The target is the chi subunit of bacterial DNA polymerase III, a small accessory protein of the machinery that copies the chromosome.

Its sequence is: MTRIDFYQLDPQQHSVDRVVCELCQKAYENKQFTLLLTQSEQQSAHLDRQLWVFEDDSFIPHDAQESEEFMSPILIHNEPALTDERQLLINLADAIPTYFAQFERVIELVTENNRALAREHYNYYRERGYPLTHHKL

The starting binder is a 119-residue nanobody: EVQLVESGGGLVQPGRSLTLSCAASGFTFGNSPSGWYRQAPGKQRELVAAITGGSTYYADSVKGRFTISRDNAKNSIYLQMNSLRPEDTALYYCARREYRGGYYGKLVWGQGTQVTVSS

In silico complex, binder last:
């Protein structure tokens, strides 16, 4: 059953960009194929750039383009068509995607600006009996 | 064994162009993450340009002047450097991510090619 992890950011110590990049790096190191689901093409382009420069030597394999022949460890997309065969969903979109249960794990972020939305997502998963864990970063 | 060999560096006048090449051997892939780094004397190494299957990156200092490209038939990547400036003077390194068995491996580096932009 899909596990749901909520990560609460400290706005004084964390940027969303930094946390997202660190989560992607950890997923890559653990060989978890990941979908980083974004709200918009603009957010996708921004995070794509951040992953290139996140750490001087990280050079994390990622792609914003889907391919049937080559599966990047990190896919960044706002409307992906190829979501099967990935184990981790990092959800930055306002909606919970209907295909979330295909993943072994879903990460949701709680920020200063999205508390009400994060509560709606938390209640959605809780009402459906998914395992939930809350992490304060 | 994966090896990267850079070529195309040299001494050029400001405003001129160079094309750097990086050929890989022992590496079979299509869209493996690849890029060009540079390091000027006394400075930290910086990523200049990178390419994957659907993503490209350019450092702000080179955007609009440099273009990265890939030719999979030749197992090579290129850096077209136009409108060169003295501050582009550096040792330029090619780097590529290995791809094996559905997973990315280590980052492989070339030995570097010197680009000097001077009057």
């Amino acid at each position: 059953m899909t596990r749901i992890d909520f990560y609460q950011l400290d706005p004084q110590q964390h940027s969303v960009d930094r946390v997202v990049c660190e989560l992607c790096q950890k997923a890559y190191e653990n060989k978890q194929f990941t979908l980083l689901l974004t709200q918009s093409e603009q957010q996708s382009a921004h995070l794509d750039r951040q992953l290139w420069v996140f750490e001087d030597d990280s050079f994390i394999p990622h792609d914003a383009q889907e391919s049937e022949e080559f599966m990047s460890p990190i896919l960044i997309h706002n409307e992906p068509a190829l979501t099967d065969e990935r184990q981790l969903l990092i959800n930055l979109a306002d909606a919970i995607p209907t295909y979330f249960a295909q993943f072994e794990r879903v990460i949701e972020l709680v920020t200063e600006n999205n508390r009400a939305l994060a509560r709606e997502h938390y209640n959605y998963y809780r009402e459906r009996g998914y395992p939930l864990t809350h992490h304060k970063l | 064994e994966v090896q990267l060999v850079e070529s195309g560096g040299g001494l050029v006048q400001p405003g001129r162009s160079l094309t750097l090449s990086c050929a890989a051997s022992g590496f079979t892939f299509g869209n493996s993450p690849s890029g060009w780094y540079r390091q000027a004397p006394g400075k930290q190494r910086e990523l200049v340009a990178a390419i994957t299957g659907g993503s490209t990156y350019y450092a702000d200092s080179v955007k609009g002047r440099f273009t990265i490209s890939r030719d999979n038939a030749k197992n090579s990547i290129y850096l077209q450097m136009n409108s060169l400036r003295p501050e582009d003077t550096a040792l330029y390194y090619c780097a590529r991510r290995e791809y094996r068995g559905g997973y990315y491996g280590k980052l492989v580096w070339g030995q570097g090619t010197q680009v000097t932009v001077s009057s």

The site on chi spans helices and neighbouring loops. The helices contribute Tyr28, Asp48, Arg49, Trp52 and Val53, while the loops supply Phe59, Pro61 and Phe70 alongside polar residues such as Asp57, Asp63, Gln65, Glu66 and Ser67. Numbering runs sequentially along each chain and follows no antibody scheme.

All structures and binding effects here are computed, not measured. Each candidate makes one or two swaps in the parent, the best design so far, and is compared with it. The starting nanobody has no reliably predicted position on chi.

## Candidate 1: P33D/Y57W

Would P33D/Y57W hurt the nanobody's grip on chi? Yes, it is predicted to weaken binding, so the parent stays.

In CDR1, the first binding loop, a rigid proline becomes a negatively charged aspartate. In CDR2, tyrosine grows into tryptophan. Neither design docks convincingly, so contacts cannot explain the loss, and either swap could be responsible.

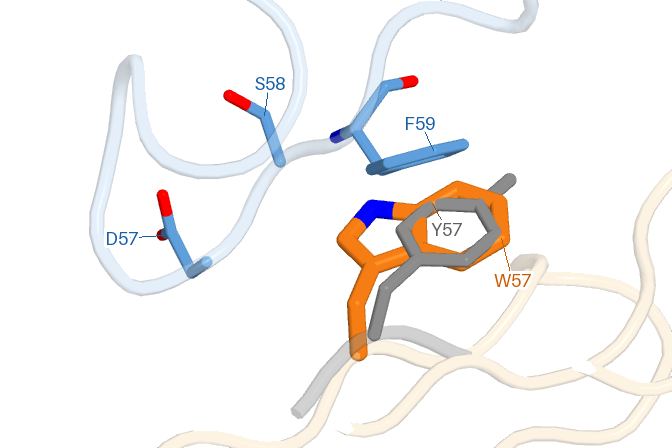
Y57W near chi's Asp57, Ser58 and Phe59, with the old binder laid onto the new pose, the old side chain gray, the new one orange and target residues blue. Throughout, dashed lines are the polar contacts of just the one model drawn; the discussion ignores those that don't recur across predictions.

## Candidate 2: A50R/G53R

If A50R/G53R were made, would binding suffer? Yes, predicted binding suffers, and the pair is dropped.

Two tiny CDR2 residues become long, positively charged arginines. That might seem a good match for a site rich in acidic residues, but opposite charges help most when geometry brings them together, and the binder's placement remains uncertain.

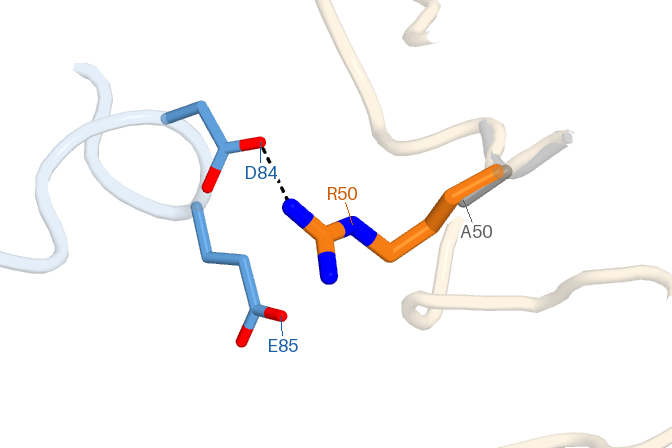
A50R with chi's Asp84 and Glu85, the old binder superimposed on the new pose.

## Candidate 3: T52D

Does T52D strengthen the binder's hold? No, modelled binding stays roughly where it was, and the parent keeps its threonine.

This CDR2 swap adds a negative charge with little change in size. It appears tolerated, though there is no trustworthy pose from which to read contacts.

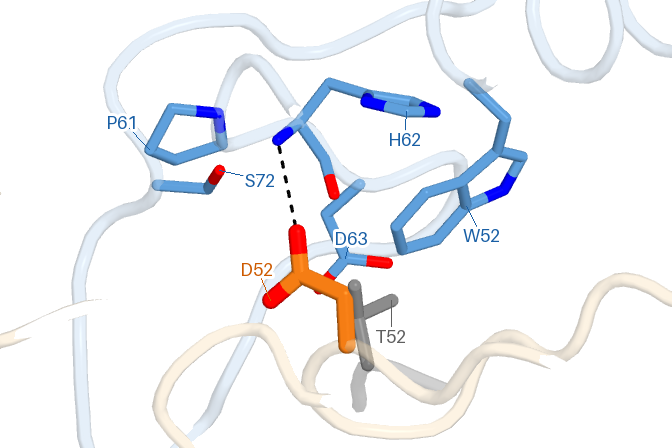
T52D among chi's Trp52, Pro61, His62, Asp63 and Ser72.

## Candidate 4: S34T/Y57V

Is S34T/Y57V likely to raise affinity, lower it or leave it alone? The prediction is lower affinity, so neither swap is kept.

The binder gains a methyl group at position 34 in CDR1 and trades the aromatic ring at 57 for a short, branched side chain. Losing the ring's broad surface could be costly, but the docking is unresolved and the two effects cannot be separated.

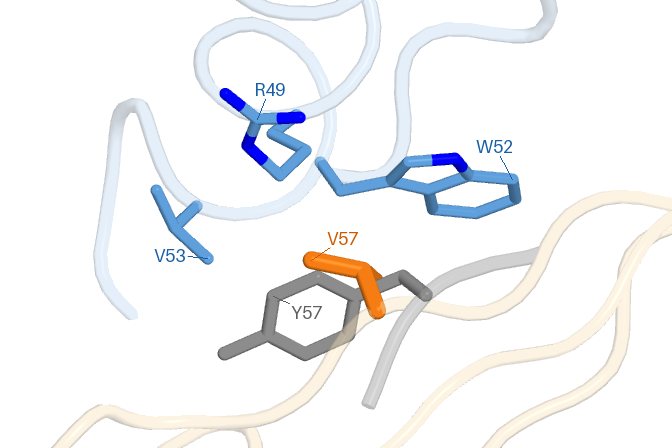
Y57V beside chi's Arg49, Trp52 and Val53.

## Candidate 5: S34Y/Y57I

What is the call on S34Y/Y57I: keep, cut or indifferent? Cut, because computed binding worsens.

Here binder position 34 takes a bulky ring and position 57 a hydrophobic isoleucine, again without a dependable pose. Each candidate that replaces the binder's Tyr57 has lost ground. That hints that the tyrosine is useful, although a second swap accompanies it every time.

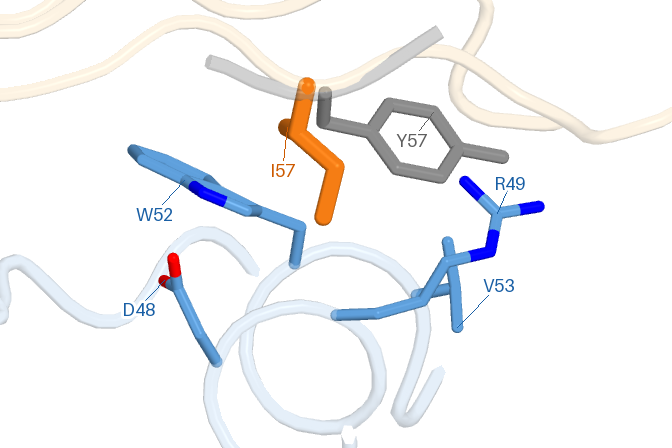
Y57I beside chi's Asp48, Arg49, Trp52 and Val53.

## Candidate 6: G53R

Could G53R alone weaken the interaction? Unlikely, as binding is expected to stay similar. The parent is unchanged.

Arginine at this CDR2 position does not settle the binder onto chi, but it helps interpret candidate 2. Since G53R is about neutral by itself, A50R probably causes that loss, alone or in combination.

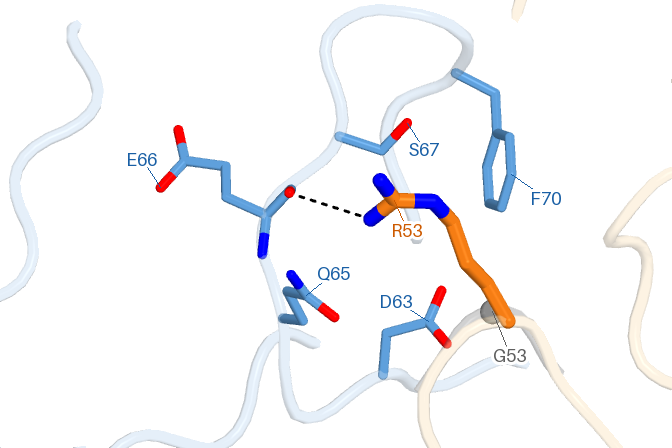
G53R with chi's Asp63, Gln65, Glu66, Ser67 and Phe70.

## Candidate 7: A50M

Would A50M loosen the binder's grip? Yes, the prediction is weaker binding, and alanine stays.

Methionine is long like arginine but uncharged. With both faring poorly at binder position 50, size looks a likelier problem than charge. This remains an inference, since the complex is too uncertain to reveal a clash.

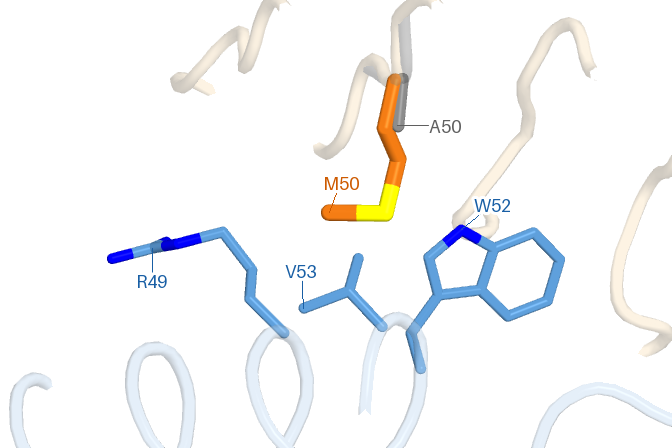
A50M near chi's Arg49, Trp52 and Val53, with the old binder overlaid on the new pose.

## Candidate 8: G54N

If G54N were made, would binding suffer? No, it is predicted to hold steady. With nothing gained, the swap is left behind.

Asparagine adds a polar amide to CDR2 and can adopt some of the turn conformations that glycine favors. That may be why it is tolerated, but the binder still lacks a clear placement.

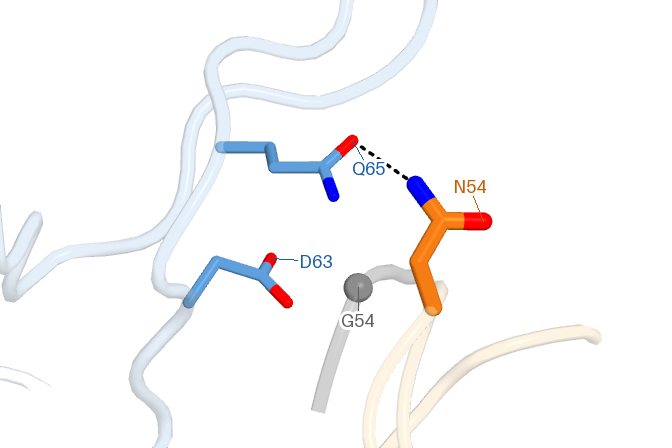
G54N next to chi's Asp63 and Gln65.

## Candidate 9: R96I

Does R96I strengthen the hold on chi? Yes, predicted binding improves, and this candidate becomes the parent.

At the base of CDR3, a flexible, charged arginine gives way to a compact, hydrophobic isoleucine. The binder now has a credible pose, with its Leu107 against chi's Phe59 and its Gly54 backbone hydrogen-bonded to chi's Asp63.

Ile96 itself makes no consistent contact with the target, so the benefit is presumably indirect. It may help CDR3 adopt a shape that suits the site.

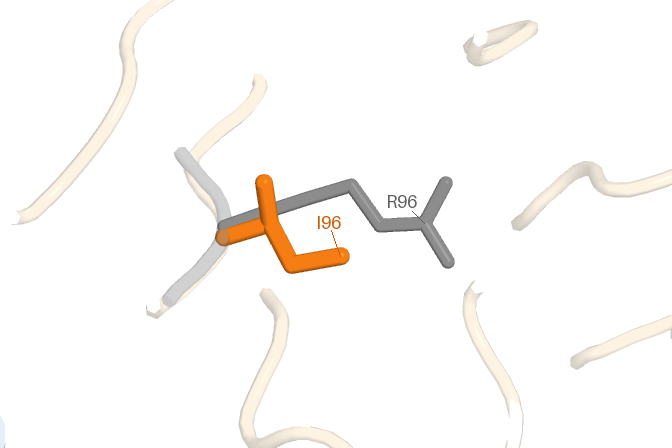
R96I, with no target residue close enough to be drawn.

## Candidate 10: G54Y/L107R

Should G54Y/L107R enhance affinity, reduce it or make no difference? It reduces computed affinity, and both swaps are discarded.

The well-defined pose disappears. In CDR2, tyrosine adds bulk and restricts the backbone where the parent's Gly54 bonds to chi's Asp63. In CDR3, arginine puts a charge where Leu107 offers a nonpolar partner to chi's Phe59. Either change could plausibly unsettle the interface.

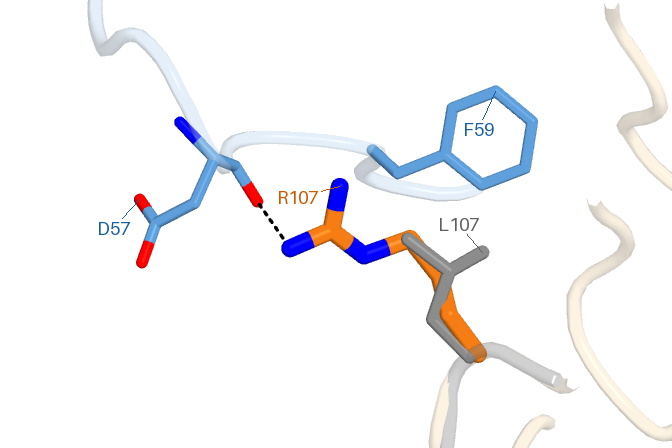
L107R near chi's Asp57 and Phe59.

## Candidate 11: G53Y

Is G53Y one to keep, cut or shrug at? Keep, because predicted binding improves greatly. This is the new parent.

The binder's Gly53 only grazes chi's Asp63. Tyr53 forms a backbone hydrogen bond to that aspartate and lies against chi's Gln65, Glu66 and Ser67. A broad ring with a polar tip seems well suited to covering this polar loop. Arginine brings no such gain in candidate 6, although that comparison involves a different parent.

Elsewhere, the binder's Ser55 gains a hydrogen bond to chi's Asp48. The improvement comes despite lost packing between binder Asn31 and target Phe70, and between binder Tyr104 and target Tyr28.

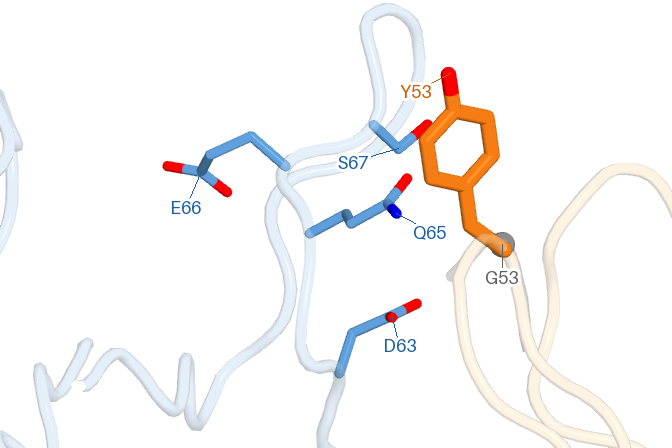
G53Y alongside chi's Asp63, Gln65, Glu66 and Ser67.

## Candidate 12: T52S/G105S

Could T52S/G105S weaken the interaction? Unlikely, as it is predicted to strengthen it by a wide margin. Both swaps pass into the parent.

The swapped positions keep their existing contacts. In CDR2, Ser52 rests on chi's Trp52 and hydrogen-bonds to chi's Asp63, just as threonine does. In CDR3, Ser105 retains glycine's backbone hydrogen bond to chi's Tyr28.

The additions lie elsewhere: the binder's framework Leu47 now meets chi's Val53, and its Ser55 hydrogen-bonds to chi's Trp52. Removing threonine's methyl group may let CDR2 sit closer, or replacing glycine may steady CDR3. Neither swap is tested alone, so the credit belongs to the pair.

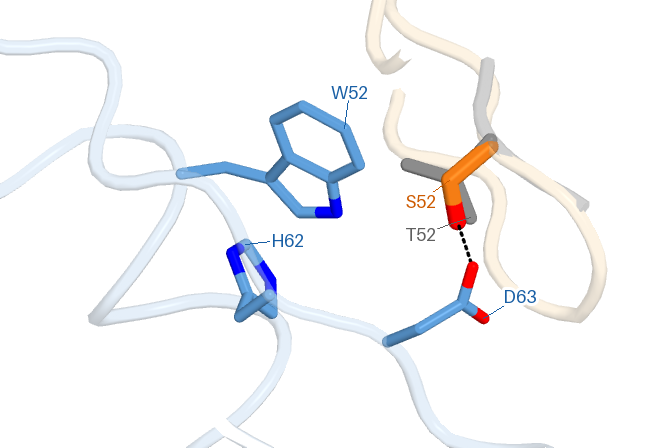
T52S with chi's Trp52, His62 and Asp63.

## Candidate 13: S52H

Would S52H hurt the binder's grip? Yes, modelled binding weakens sharply, so serine stays.

Histidine still touches chi's Trp52, and it adds packing against chi's His62 and a hydrogen bond to chi's Ser72. However, it gives up serine's hydrogen bond to the target's Asp63. The binder's neighbouring Tyr53 loses both its backbone bond to that aspartate and its contact with chi's Glu66. Even the salt bridge from framework Arg45 to chi's Asp57 breaks.

The ring probably takes up too much room and shifts the binder. A residue can gain contacts of its own while the interface as a whole loses out.

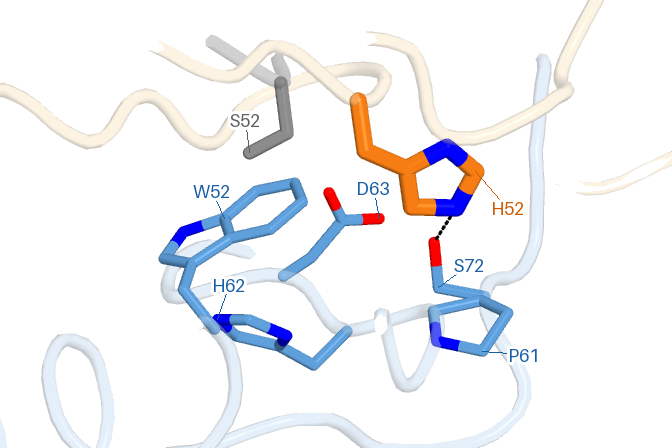
S52H among chi's Trp52, Pro61, His62, Asp63 and Ser72.

## Candidate 14: Y53P

If Y53P were made, would binding suffer? Yes, it is expected to suffer, and the parent keeps its tyrosine.

Proline has no backbone NH to donate and lacks tyrosine's reach. The backbone hydrogen bond to chi's Asp63 and the packing along the target loop give way to glancing contact with Asp63 and Gln65. New packing of binder Asn31 on target Phe70, and of binder Ser55 on target Trp52, apparently cannot compensate.

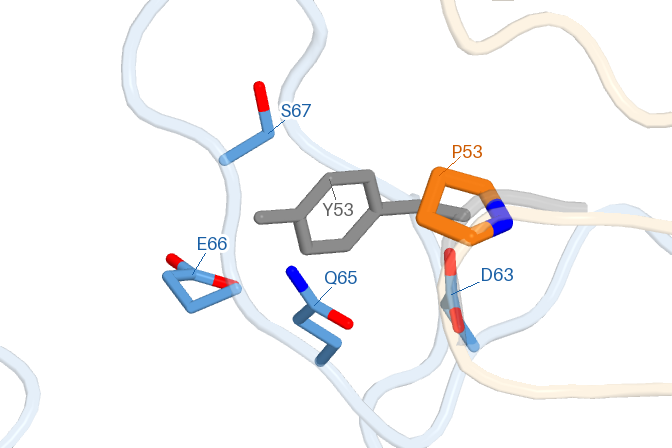
Y53P alongside chi's Asp63, Gln65, Glu66 and Ser67.

## Candidate 15: G30S/S52N

Does G30S/S52N tighten the hold on chi? No, predicted binding stays about level, and the parent is retained.

In CDR1, Gly30 only brushes chi's Phe70, whereas Ser30 hydrogen-bonds to chi's Glu69. In CDR2, Asn52 preserves the packing on chi's Trp52 and the hydrogen bond to chi's Asp63. It also presses against that aspartate and bonds to the backbone of chi's His62. Nearby, binder Asn31 meets target Phe70, and the backbone of binder Ser55 bonds to target Asp63.

These added contacts do not explain the flat result. One possibility is that the new hydrogen bonds merely replace those the same groups would make with water.

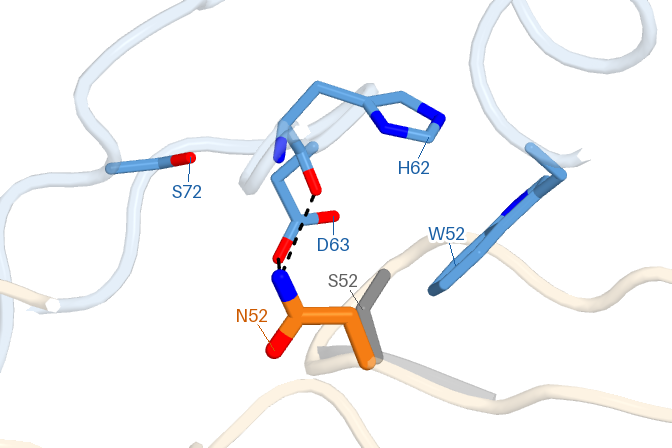
S52N with chi's Trp52, His62, Asp63 and Ser72.

## The resulting design

The best design is candidate 12, which carries T52S/G53Y/R96I/G105S and is predicted to bind far better than the start, with a confidently modelled interface.

Its sequence is: EVQLVESGGGLVQPGRSLTLSCAASGFTFGNSPSGWYRQAPGKQRELVAAISYGSTYYADSVKGRFTISRDNAKNSIYLQMNSLRPEDTALYYCAIREYRGGYYSKLVWGQGTQVTVSS

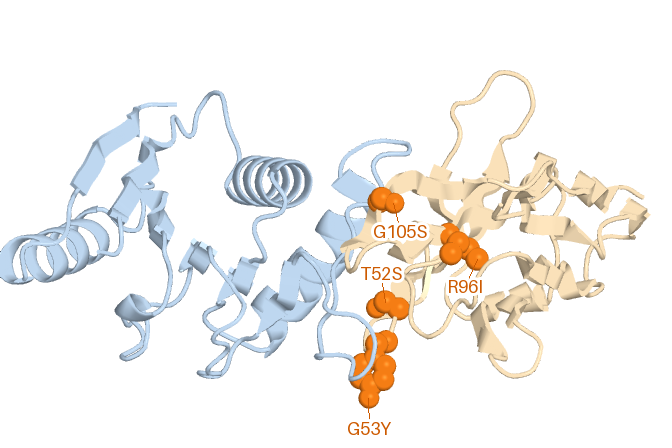
The whole final complex, with chi pale blue, the nanobody pale orange and the side chains that differ from the start as orange spheres.

## What chi wants from a binder

The predictions favor nonpolar cover for chi's Trp52, Val53 and Phe59. The binder supplies it through Pro33, Ala50, Tyr57 and Leu107, helped by framework Tyr37 and Leu47. Around this patch, binder Arg45 forms a salt bridge with target Asp57, and binder Asp60 with target Arg49.

In CDR2, they favor a compact polar residue at 52 that can hydrogen-bond to chi's Asp63, such as serine or perhaps asparagine. Tyrosine at 53 gives the largest gain traceable to a single swap, lying along chi's Gln65 to Ser67. The backbones of binder Tyr53 and Gly54 also engage the target's Asp63, while binder Ser55 bonds to chi's Asp48 and Trp52.

In CDR3, isoleucine is preferred to arginine at 96, apparently in a supporting role. The binder's Arg97, Tyr99, Tyr103 and Tyr104 together cover chi's Tyr28, Pro61, Phe70 and Pro73, though no swap tests them. Binder Ser105 reaches chi's Tyr28 through its backbone.

The predictions argue against long side chains at binder position 50, histidine at 52 and proline at 53. On the weaker evidence of paired swaps, they also discourage replacing Tyr57, adding charge at 33 or 107, and enlarging 34 or placing a ring at 54.